Reading a nanobody interface with DivIB

The target is the POTRA domain of the Staphylococcus aureus cell division protein DivIB.

Target sequence: SKIAHVNINGNNHVSTSKINKVLGVKNDSRMYTFSKKNAINDLEENPLIKSVEIHKQLPNTLNVDITEN

Starting nanobody, numbered sequentially rather than by an antibody scheme: EVQLVESGGRLVRTGGSLRLSCAASGDSVSNYVMGWFRQAPGKEREVVAEILPIVNSTWHADFVKGRFTISRDNAKNTVYLQMNSLKPEDTAVYYCAAKKDYEEGVSYDHWGQGTQVTVSS

This is the structural model for those sequences.
Amino acid sequence: SKIAHVNINGNNHVSTSKINKVLGVKNDSRMYTFSKKNAINDLEENPLIKSVEIHKQLPNTLNVDITEN
Amino acid sequence: EVQLVESGGRLVRTGGSLRLSCAASGDSVSNYVMGWFRQAPGKEREVVAEILPIVNSTWHADFVKGRFTISRDNAKNTVYLQMNSLKPEDTAVYYCAAKKDYEEGVSYDHWGQGTQVTVSS
Repeated sequence: SKIAHVNINGNNHVSTSKINKVLGVKNDSRMYTFSKKNAINDLEENPLIKSVEIHKQLPNTLNVDITEN
Repeated sequence: EVQLVESGGRLVRTGGSLRLSCAASGDSVSNYVMGWFRQAPGKEREVVAEILPIVNSTWHADFVKGRFTISRDNAKNTVYLQMNSLKPEDTAVYYCAAKKDYEEGVSYDHWGQGTQVTVSS
């Protein structure tokens, strides 16, 4: 299934637009091929981010929980 | 240029629910990052929720998480804020706003006139 919704929470200083760009989810991105591990590693390169959790909520939703430093 | 008109604000009791609407004209809401803001008497305006044009990515402030939900209906060119489990501290003027999703640091530059929400105890 295509990814239709991305819920981003926990960021207060890092903008949602920046997080969304790093996630790289496009309108044609698919749930089964989206790499949570790569996305978490990319997001955690930002020194303002302490940790990231990404949960796939089938059929079409990603929940992204940010903890900032 | 996009023009925004909020509606749906009214007096509700604590624990009640309310849906705010933001009707857009002049351009499609699908081209913008859309946001809901609120300003209570004596306080600075604060961001409540955002919805991005790509894959309907959303963000909600911690103080409304689990209670408020932003959504977008492109066919009606309208953005909504569903507000559940309302508390007196949610009393404020609520504003709809838009910005182009260009680069980090871009400020909201299109604003509605606001709609008053009052939550009684």

All structures and changes in binding described here are computed predictions, not laboratory measurements.

Would D101F with E104L, both in CDR3, hurt the binder's grip on the target?

Prediction: Yes, binding would be far weaker than in the reference, the best design so far, which here is the starting nanobody. Binder Glu104 forms a salt bridge with target Lys18, while Asp101 grazes target Ser17. The variant cannot be placed reliably on the target. Trading acids for hydrophobic side chains probably suits this polar helix poorly.

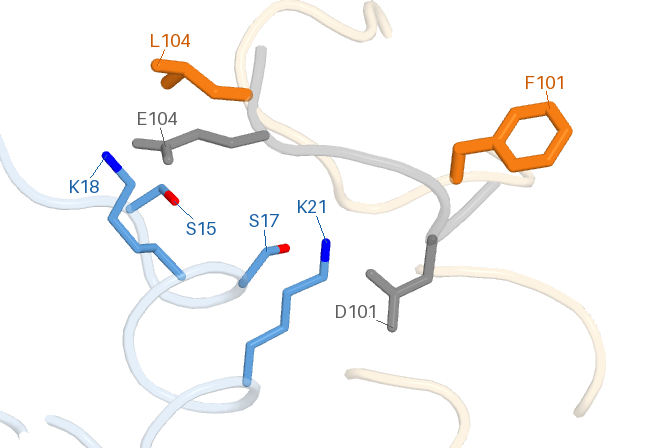
D101F and E104L near target Ser15, Ser17, Lys18 and Lys21, with old side chains gray, new ones orange and target residues blue. The close-ups each come from a single predicted structure, whose polar contacts are dashed; the text follows the consensus of the predictions, so the two can differ.

What do E50L and W59F in CDR2 do to affinity?

Prediction: They lower it sharply, leaving no trustworthy binding mode. In the reference, binder Glu50 brushes target Thr16, while Trp59 rests against that threonine and hydrogen-bonds to the backbone of target Asn11. Phenylalanine lacks tryptophan's ring NH, which may account for part of the loss.

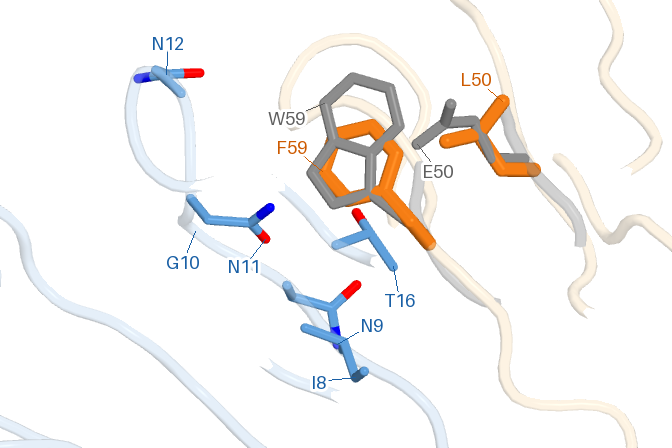
E50L and W59F with target Ile8 through Asn12 and Thr16.

What happens to binding when the binder carries S57T in CDR2 and K99R in CDR3?

Prediction: Binding probably improves greatly, and this variant becomes the reference. Binder Thr57 keeps serine's hydrogen bond to target Asn20 and adds close contact with target Val6, Ile8 and Asn20, plausibly through its extra methyl group. Binder Arg99 just reaches target Ser17, where lysine has no lasting contact. Either change could contribute.

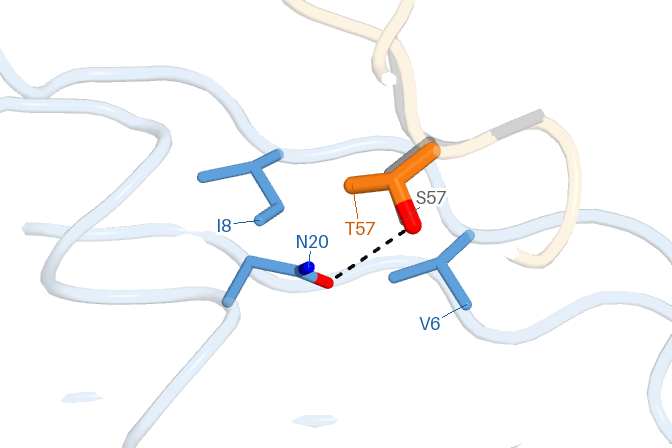
S57T with target Val6, Ile8 and Asn20.

Does a variant with V55G in CDR2 and E103D in CDR3 gain or lose affinity?

Prediction: It loses affinity. Binder Val55 nestles against target Ile3, Ala4, Val25 and Lys26, whereas glycine only skims the surface. Binder Asp103 gains a salt bridge to target Lys21, and binder His60 a hydrogen bond to target Asn7, but these apparently cannot offset the lost packing.

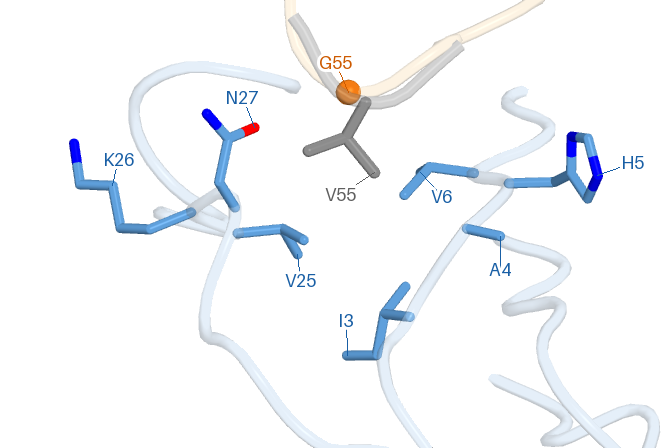
V55G with target Ile3 through Val6 and Val25 through Asn27.

Would T57N with T58N in CDR2 loosen the binder's hold?

Prediction: Yes, severely, and no dependable complex emerges. In the reference, binder Thr57 fits against target Val6, Ile8 and Asn20. Binder Thr58 pairs its backbone with target Val6 and Ile8 and hydrogen-bonds to target Asn7. Asparagine favors an extended strand less than threonine does, so it may unsettle this pairing.

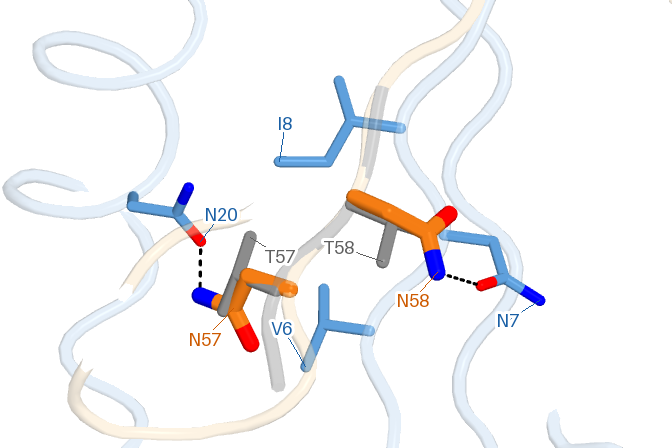
T57N and T58N with target Val6, Asn7, Ile8 and Asn20.

How do V55Y and N56D in CDR2 affect affinity?

Prediction: They lower it greatly. Binder Tyr55 still meets target Val25 and Lys26 and adds hydrogen bonds to target Asn27, but gives up valine's contact with target Ile3 and Ala4. Binder Asp56, like the asparagine, only brushes target Ala4 through Val6. The bulky ring or the new charge may be responsible; the contacts do not settle which.

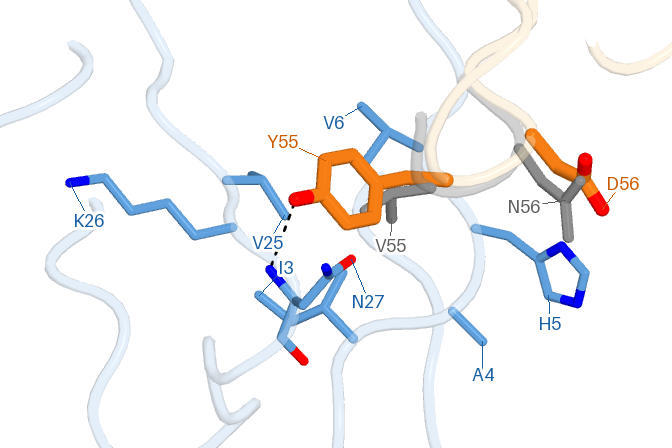
V55Y and N56D with target Ile3 through Val6 and Val25 through Asn27.

What becomes of binding with N56S in CDR2 and E103Q in CDR3?

Prediction: It probably deteriorates. Binder Ser56 gains a backbone hydrogen bond with target Val6, but neighboring Val55 loses its fit against target Ile3 and Ala4. Binder Gln103 gives up glutamate's faint contact with target Lys21. Poorer packing or weaker attraction to that lysine could explain the decline.

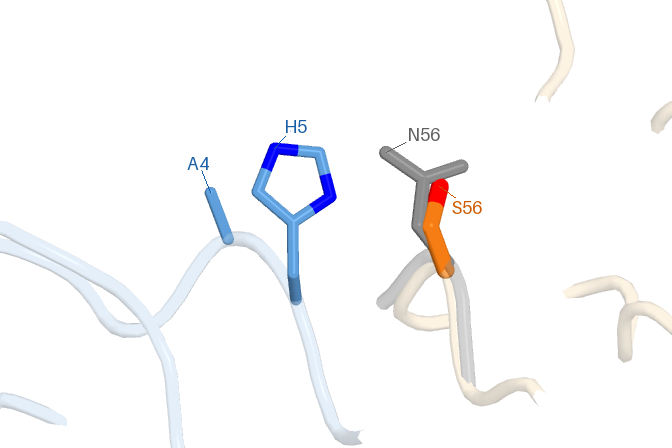
N56S with target Ala4 and His5.

Does the binder gain or lose affinity with T58Y and W59N in CDR2?

Prediction: It loses affinity. Binder Tyr58 keeps the backbone pairing and leans on target His5 and Asn7, but lacks threonine's hydrogen bond to the latter. Binder Asn59 still meets target Thr16 and hydrogen-bonds to target Asn11, while its backbone partner shifts from Asn11 to Ile8. Elsewhere, binder Asn56 gains a backbone bond to target Val6, and framework Lys65 loses its salt bridge to target Asp65. The losses seem to outweigh the gains.

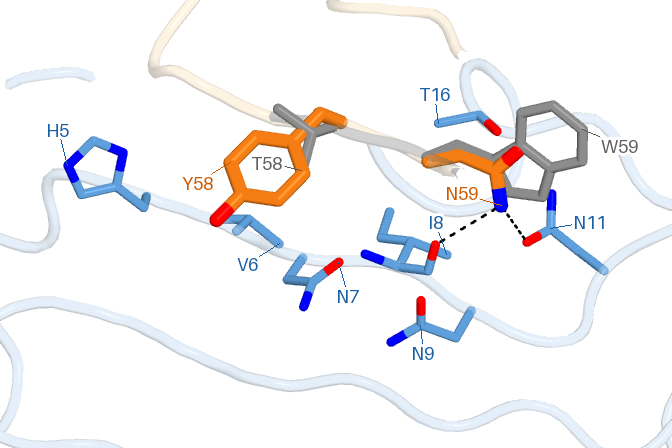
T58Y and W59N with target His5 through Asn9, Asn11 and Thr16.

Would T57F with T58M hurt the binder's grip?

Prediction: Yes, it would weaken binding drastically, and the variant's placement is uncertain. A phenyl ring is probably too large for the space binder Thr57 occupies among target Val6, Ile8 and Asn20. Neither new side chain offers a hydroxyl to replace the threonines' hydrogen bonds to target Asn20 and Asn7.

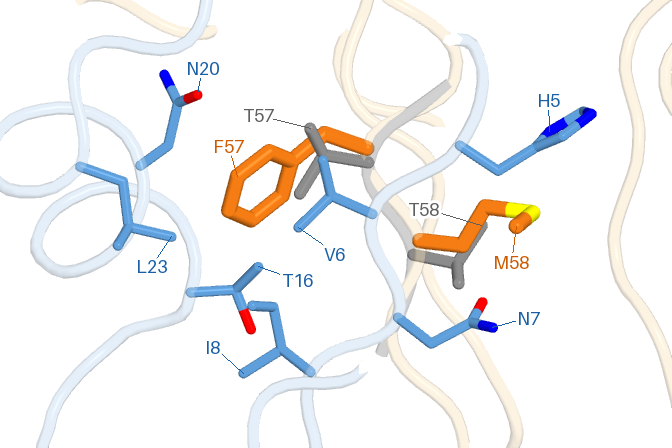
T57F and T58M with target His5 through Ile8, Thr16, Asn20 and Leu23.

What do L52H and T57M in CDR2 do to affinity?

Prediction: They lower it steeply. Binder Leu52 lies against target Thr16 and Asn20, but histidine retains only Thr16. Binder Met57 keeps threonine's packing and extends to target Thr16, yet loses the hydrogen bond to Asn20. Although binder Val55 picks up contacts with target Val6 and Asn27, the poorer fit around target Asn20 may matter more.

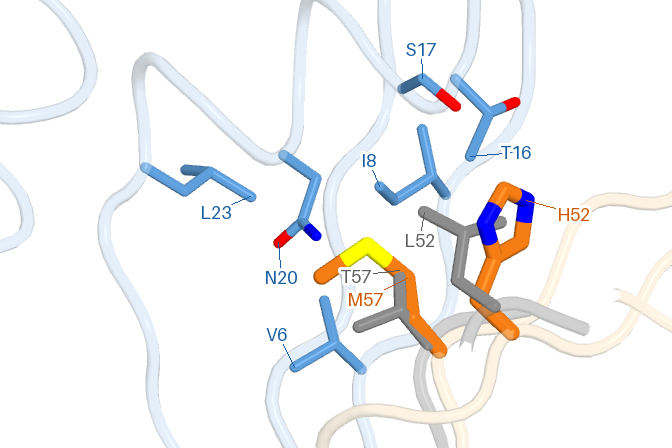
L52H and T57M with target Val6, Ile8, Thr16 and Asn20.

What happens to binding when CDR3 carries G105P and V106E?

Prediction: Binding probably improves, and both changes enter the reference. Neither original residue holds a steady contact, but binder Glu106 hydrogen-bonds to target Ser15. Binder Arg99 now bonds to target Ser17, and binder Asn56 pairs its backbone with target Val6. The proline makes no consistent contact, though it may help by stiffening the loop.

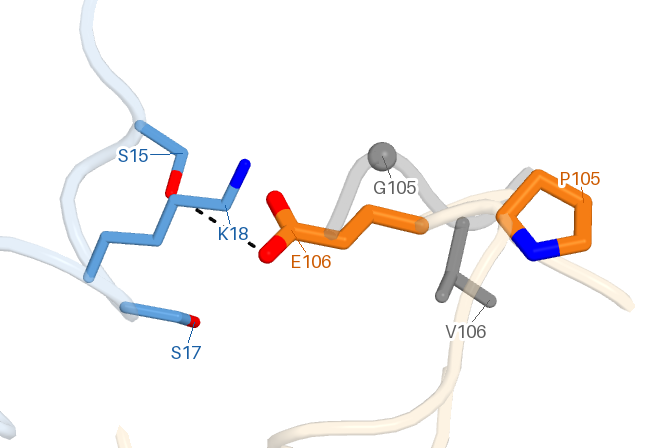
G105P and V106E with target Ser15, Ser17 and Lys18.

Does the variant with T57M and R99N gain or lose affinity?

Prediction: It loses a great deal. Binder Met57 again preserves packing without the hydrogen bond to target Asn20, and Asn99 drops arginine's bond to target Ser17. Hydrogen bonds from binder Asn56, Asp101 and Glu106 also vanish. New bonds from binder Val55 and Tyr102, and a salt bridge from Glu103 to target Lys21, apparently fail to compensate.

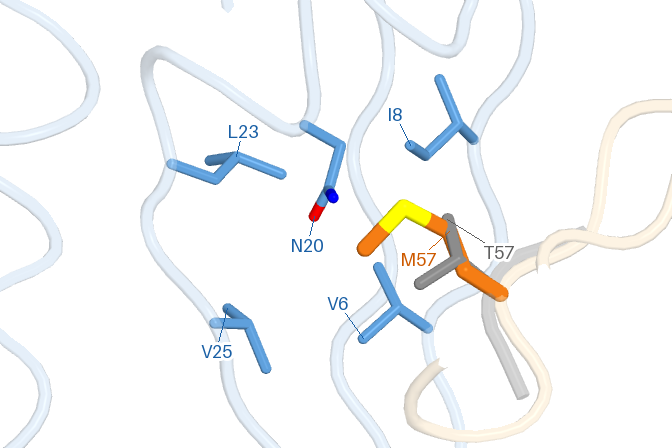
T57M with target Val6, Ile8, Asn20, Leu23 and Val25.

Would N56R with R99Y weaken the binder's hold?

Prediction: Yes, by a wide margin. Binder Asn56 sits against target His5 and pairs with the Val6 backbone, whereas arginine makes only glancing contact. Binder Tyr99 merely grazes target Ser17, which loses its hydrogen bonds to both binder positions 99 and 101. Damage at the strand, the helix or both could be the cause.

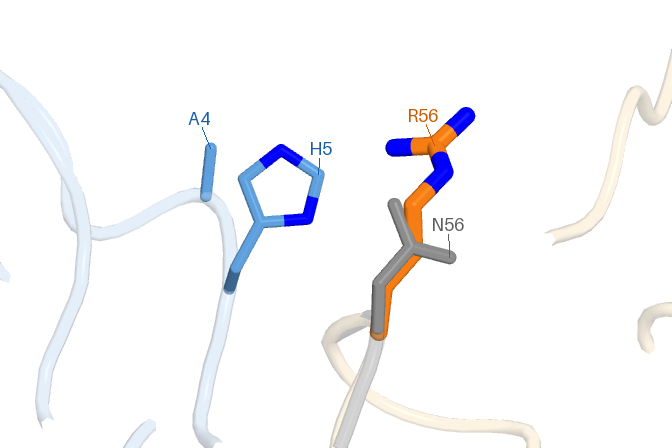
N56R with target Ala4 and His5.

How do R99H and D101N in CDR3 affect affinity?

Prediction: They lower it greatly. Binder Arg99 and Asp101 both hydrogen-bond to target Ser17, and neither replacement stays in contact with the target. The bonds from binder Asn56 to target Val6 and binder Glu106 to target Ser15 also disappear, suggesting that the charged pair helps position more of the interface than it touches.

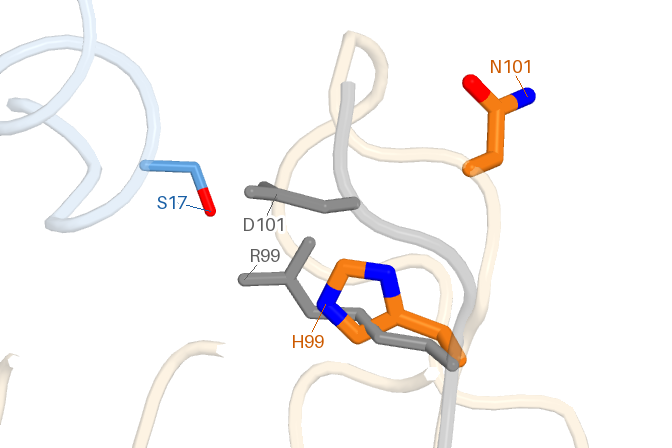
R99H and D101N with target Ser17.

What happens to binding with I54R and W59F in CDR2?

Prediction: It probably deteriorates badly, with no convincing arrangement on the target. Binder Ile54 only skims target Asn27, while Trp59 engages target Thr16 and the Asn11 backbone. Both trials containing W59F fare very poorly, whereas the one with hydrogen-bonding Asn59 suffers less. This suggests a need for a polar group here, though no trial isolates it.

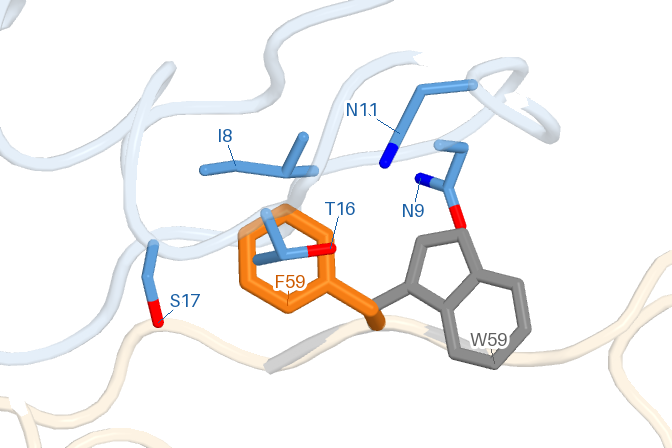
W59F, with the variant overlaid on the reference pose, near target Ile8, Asn9, Asn11, Thr16 and Ser17.

Does the binder gain or lose affinity with Y102D and E106D in CDR3?

Prediction: It gains affinity and becomes the reference. The changed residues' own contacts do not explain this: Asp102 trades tyrosine's packing against target Lys21 for faint contact with target Ser15 and Ser17, and Asp106 loses the bond to Ser15. The benefit may come through binder Glu103, which now settles against target Lys18 and Lys21 and bonds to Ser15 through its own backbone.

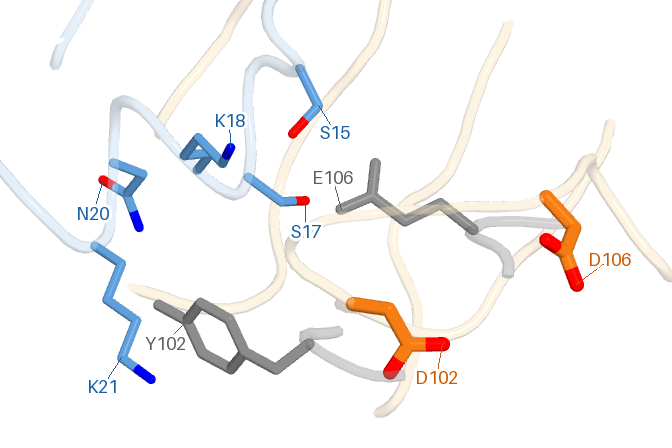
Y102D and E106D with target Ser15, Ser17, Lys18, Asn20 and Lys21.

Would I54Q with V55I in CDR2 hurt the binder's grip?

Prediction: No, binding should hold about steady, and the reference stays as it is. Binder Gln54 loses only a marginal contact with target Asn27. Binder Ile55 meets target Lys26, where valine meets both Val25 and Lys26. A similar branched, hydrophobic side chain seems to serve about as well.

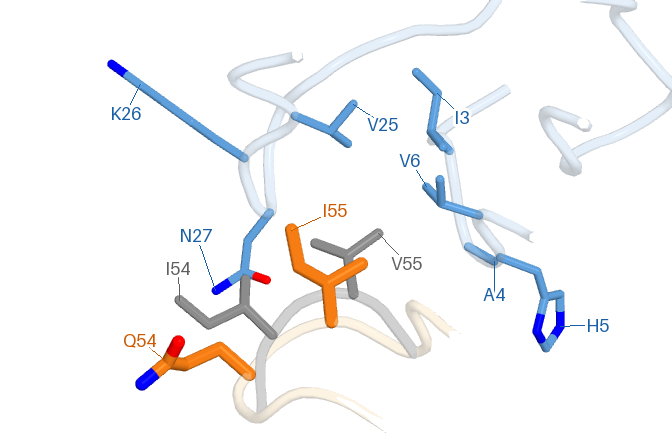
I54Q and V55I with target Ile3 through Val6 and Val25 through Asn27.

What do V55A and E103D do to affinity?

Prediction: They lower it. Binder Ala55 bonds through its backbone to target Asn27 but loses valine's packing against target Val25 and Lys26. Binder Asp103 keeps its links to target Ser15 and Lys21 but no longer lies against Lys18. Nearby, binder Ile54 gains contact with target Lys26, and binder Asn56 swaps its bond to the target backbone from Val6 to Ala4. Shortening either side chain may cost useful packing.

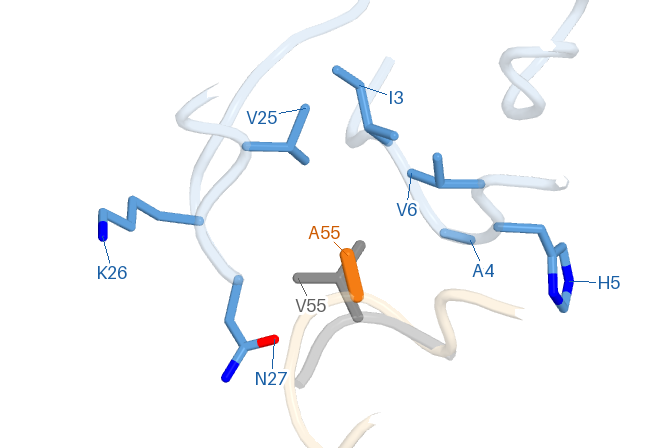
V55A with target Ile3 through Val6 and Val25 through Asn27.

The best design overall carries S57T, K99R, Y102D, G105P and V106D relative to the start. It is predicted to bind far better than the starting nanobody, with a confidently modelled interface.

Final sequence: EVQLVESGGRLVRTGGSLRLSCAASGDSVSNYVMGWFRQAPGKEREVVAEILPIVNTTWHADFVKGRFTISRDNAKNTVYLQMNSLKPEDTAVYYCAARKDDEEPDSYDHWGQGTQVTVSS

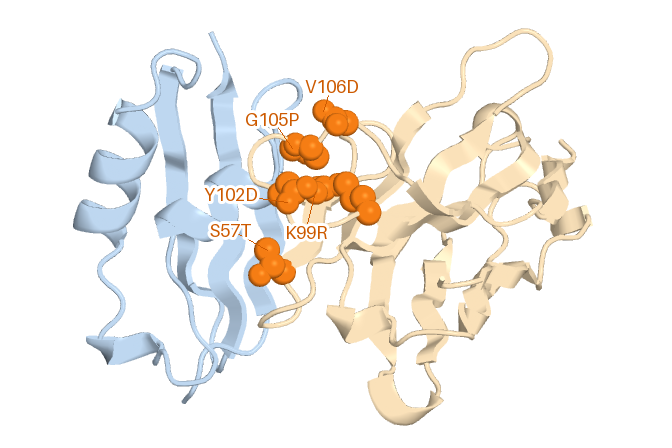
The whole final complex, with the target pale blue, the binder pale orange and side chains that differ from the start as orange spheres.

The predictions favor a binder whose CDR2 pairs with the target's strand, using the backbones of Asn56 and Thr58 against target Val6 and Ile8. At binder position 57 they favor threonine, which combines compact packing with a hydrogen bond to target Asn20. Around it belong Leu52 against the target helix, valine or isoleucine at 55 beside target Lys26, and Trp59 spanning target Asn11 and Thr16. Framework Lys65 adds a salt bridge to target Asp65.

In CDR3, they favor Arg99 and Asp101 bonding to target Ser17, and Glu103 and Glu104 pairing with target Lys21 and Lys18, within an acidic loop whose Pro105 rests on target Ser15. Because the changes come in pairs, these individual preferences remain inferences. On that basis, the predictions argue against very small or aromatic residues at binder position 55, larger ones at 57, phenylalanine at 59, and removing the charged side chains that face the target helix.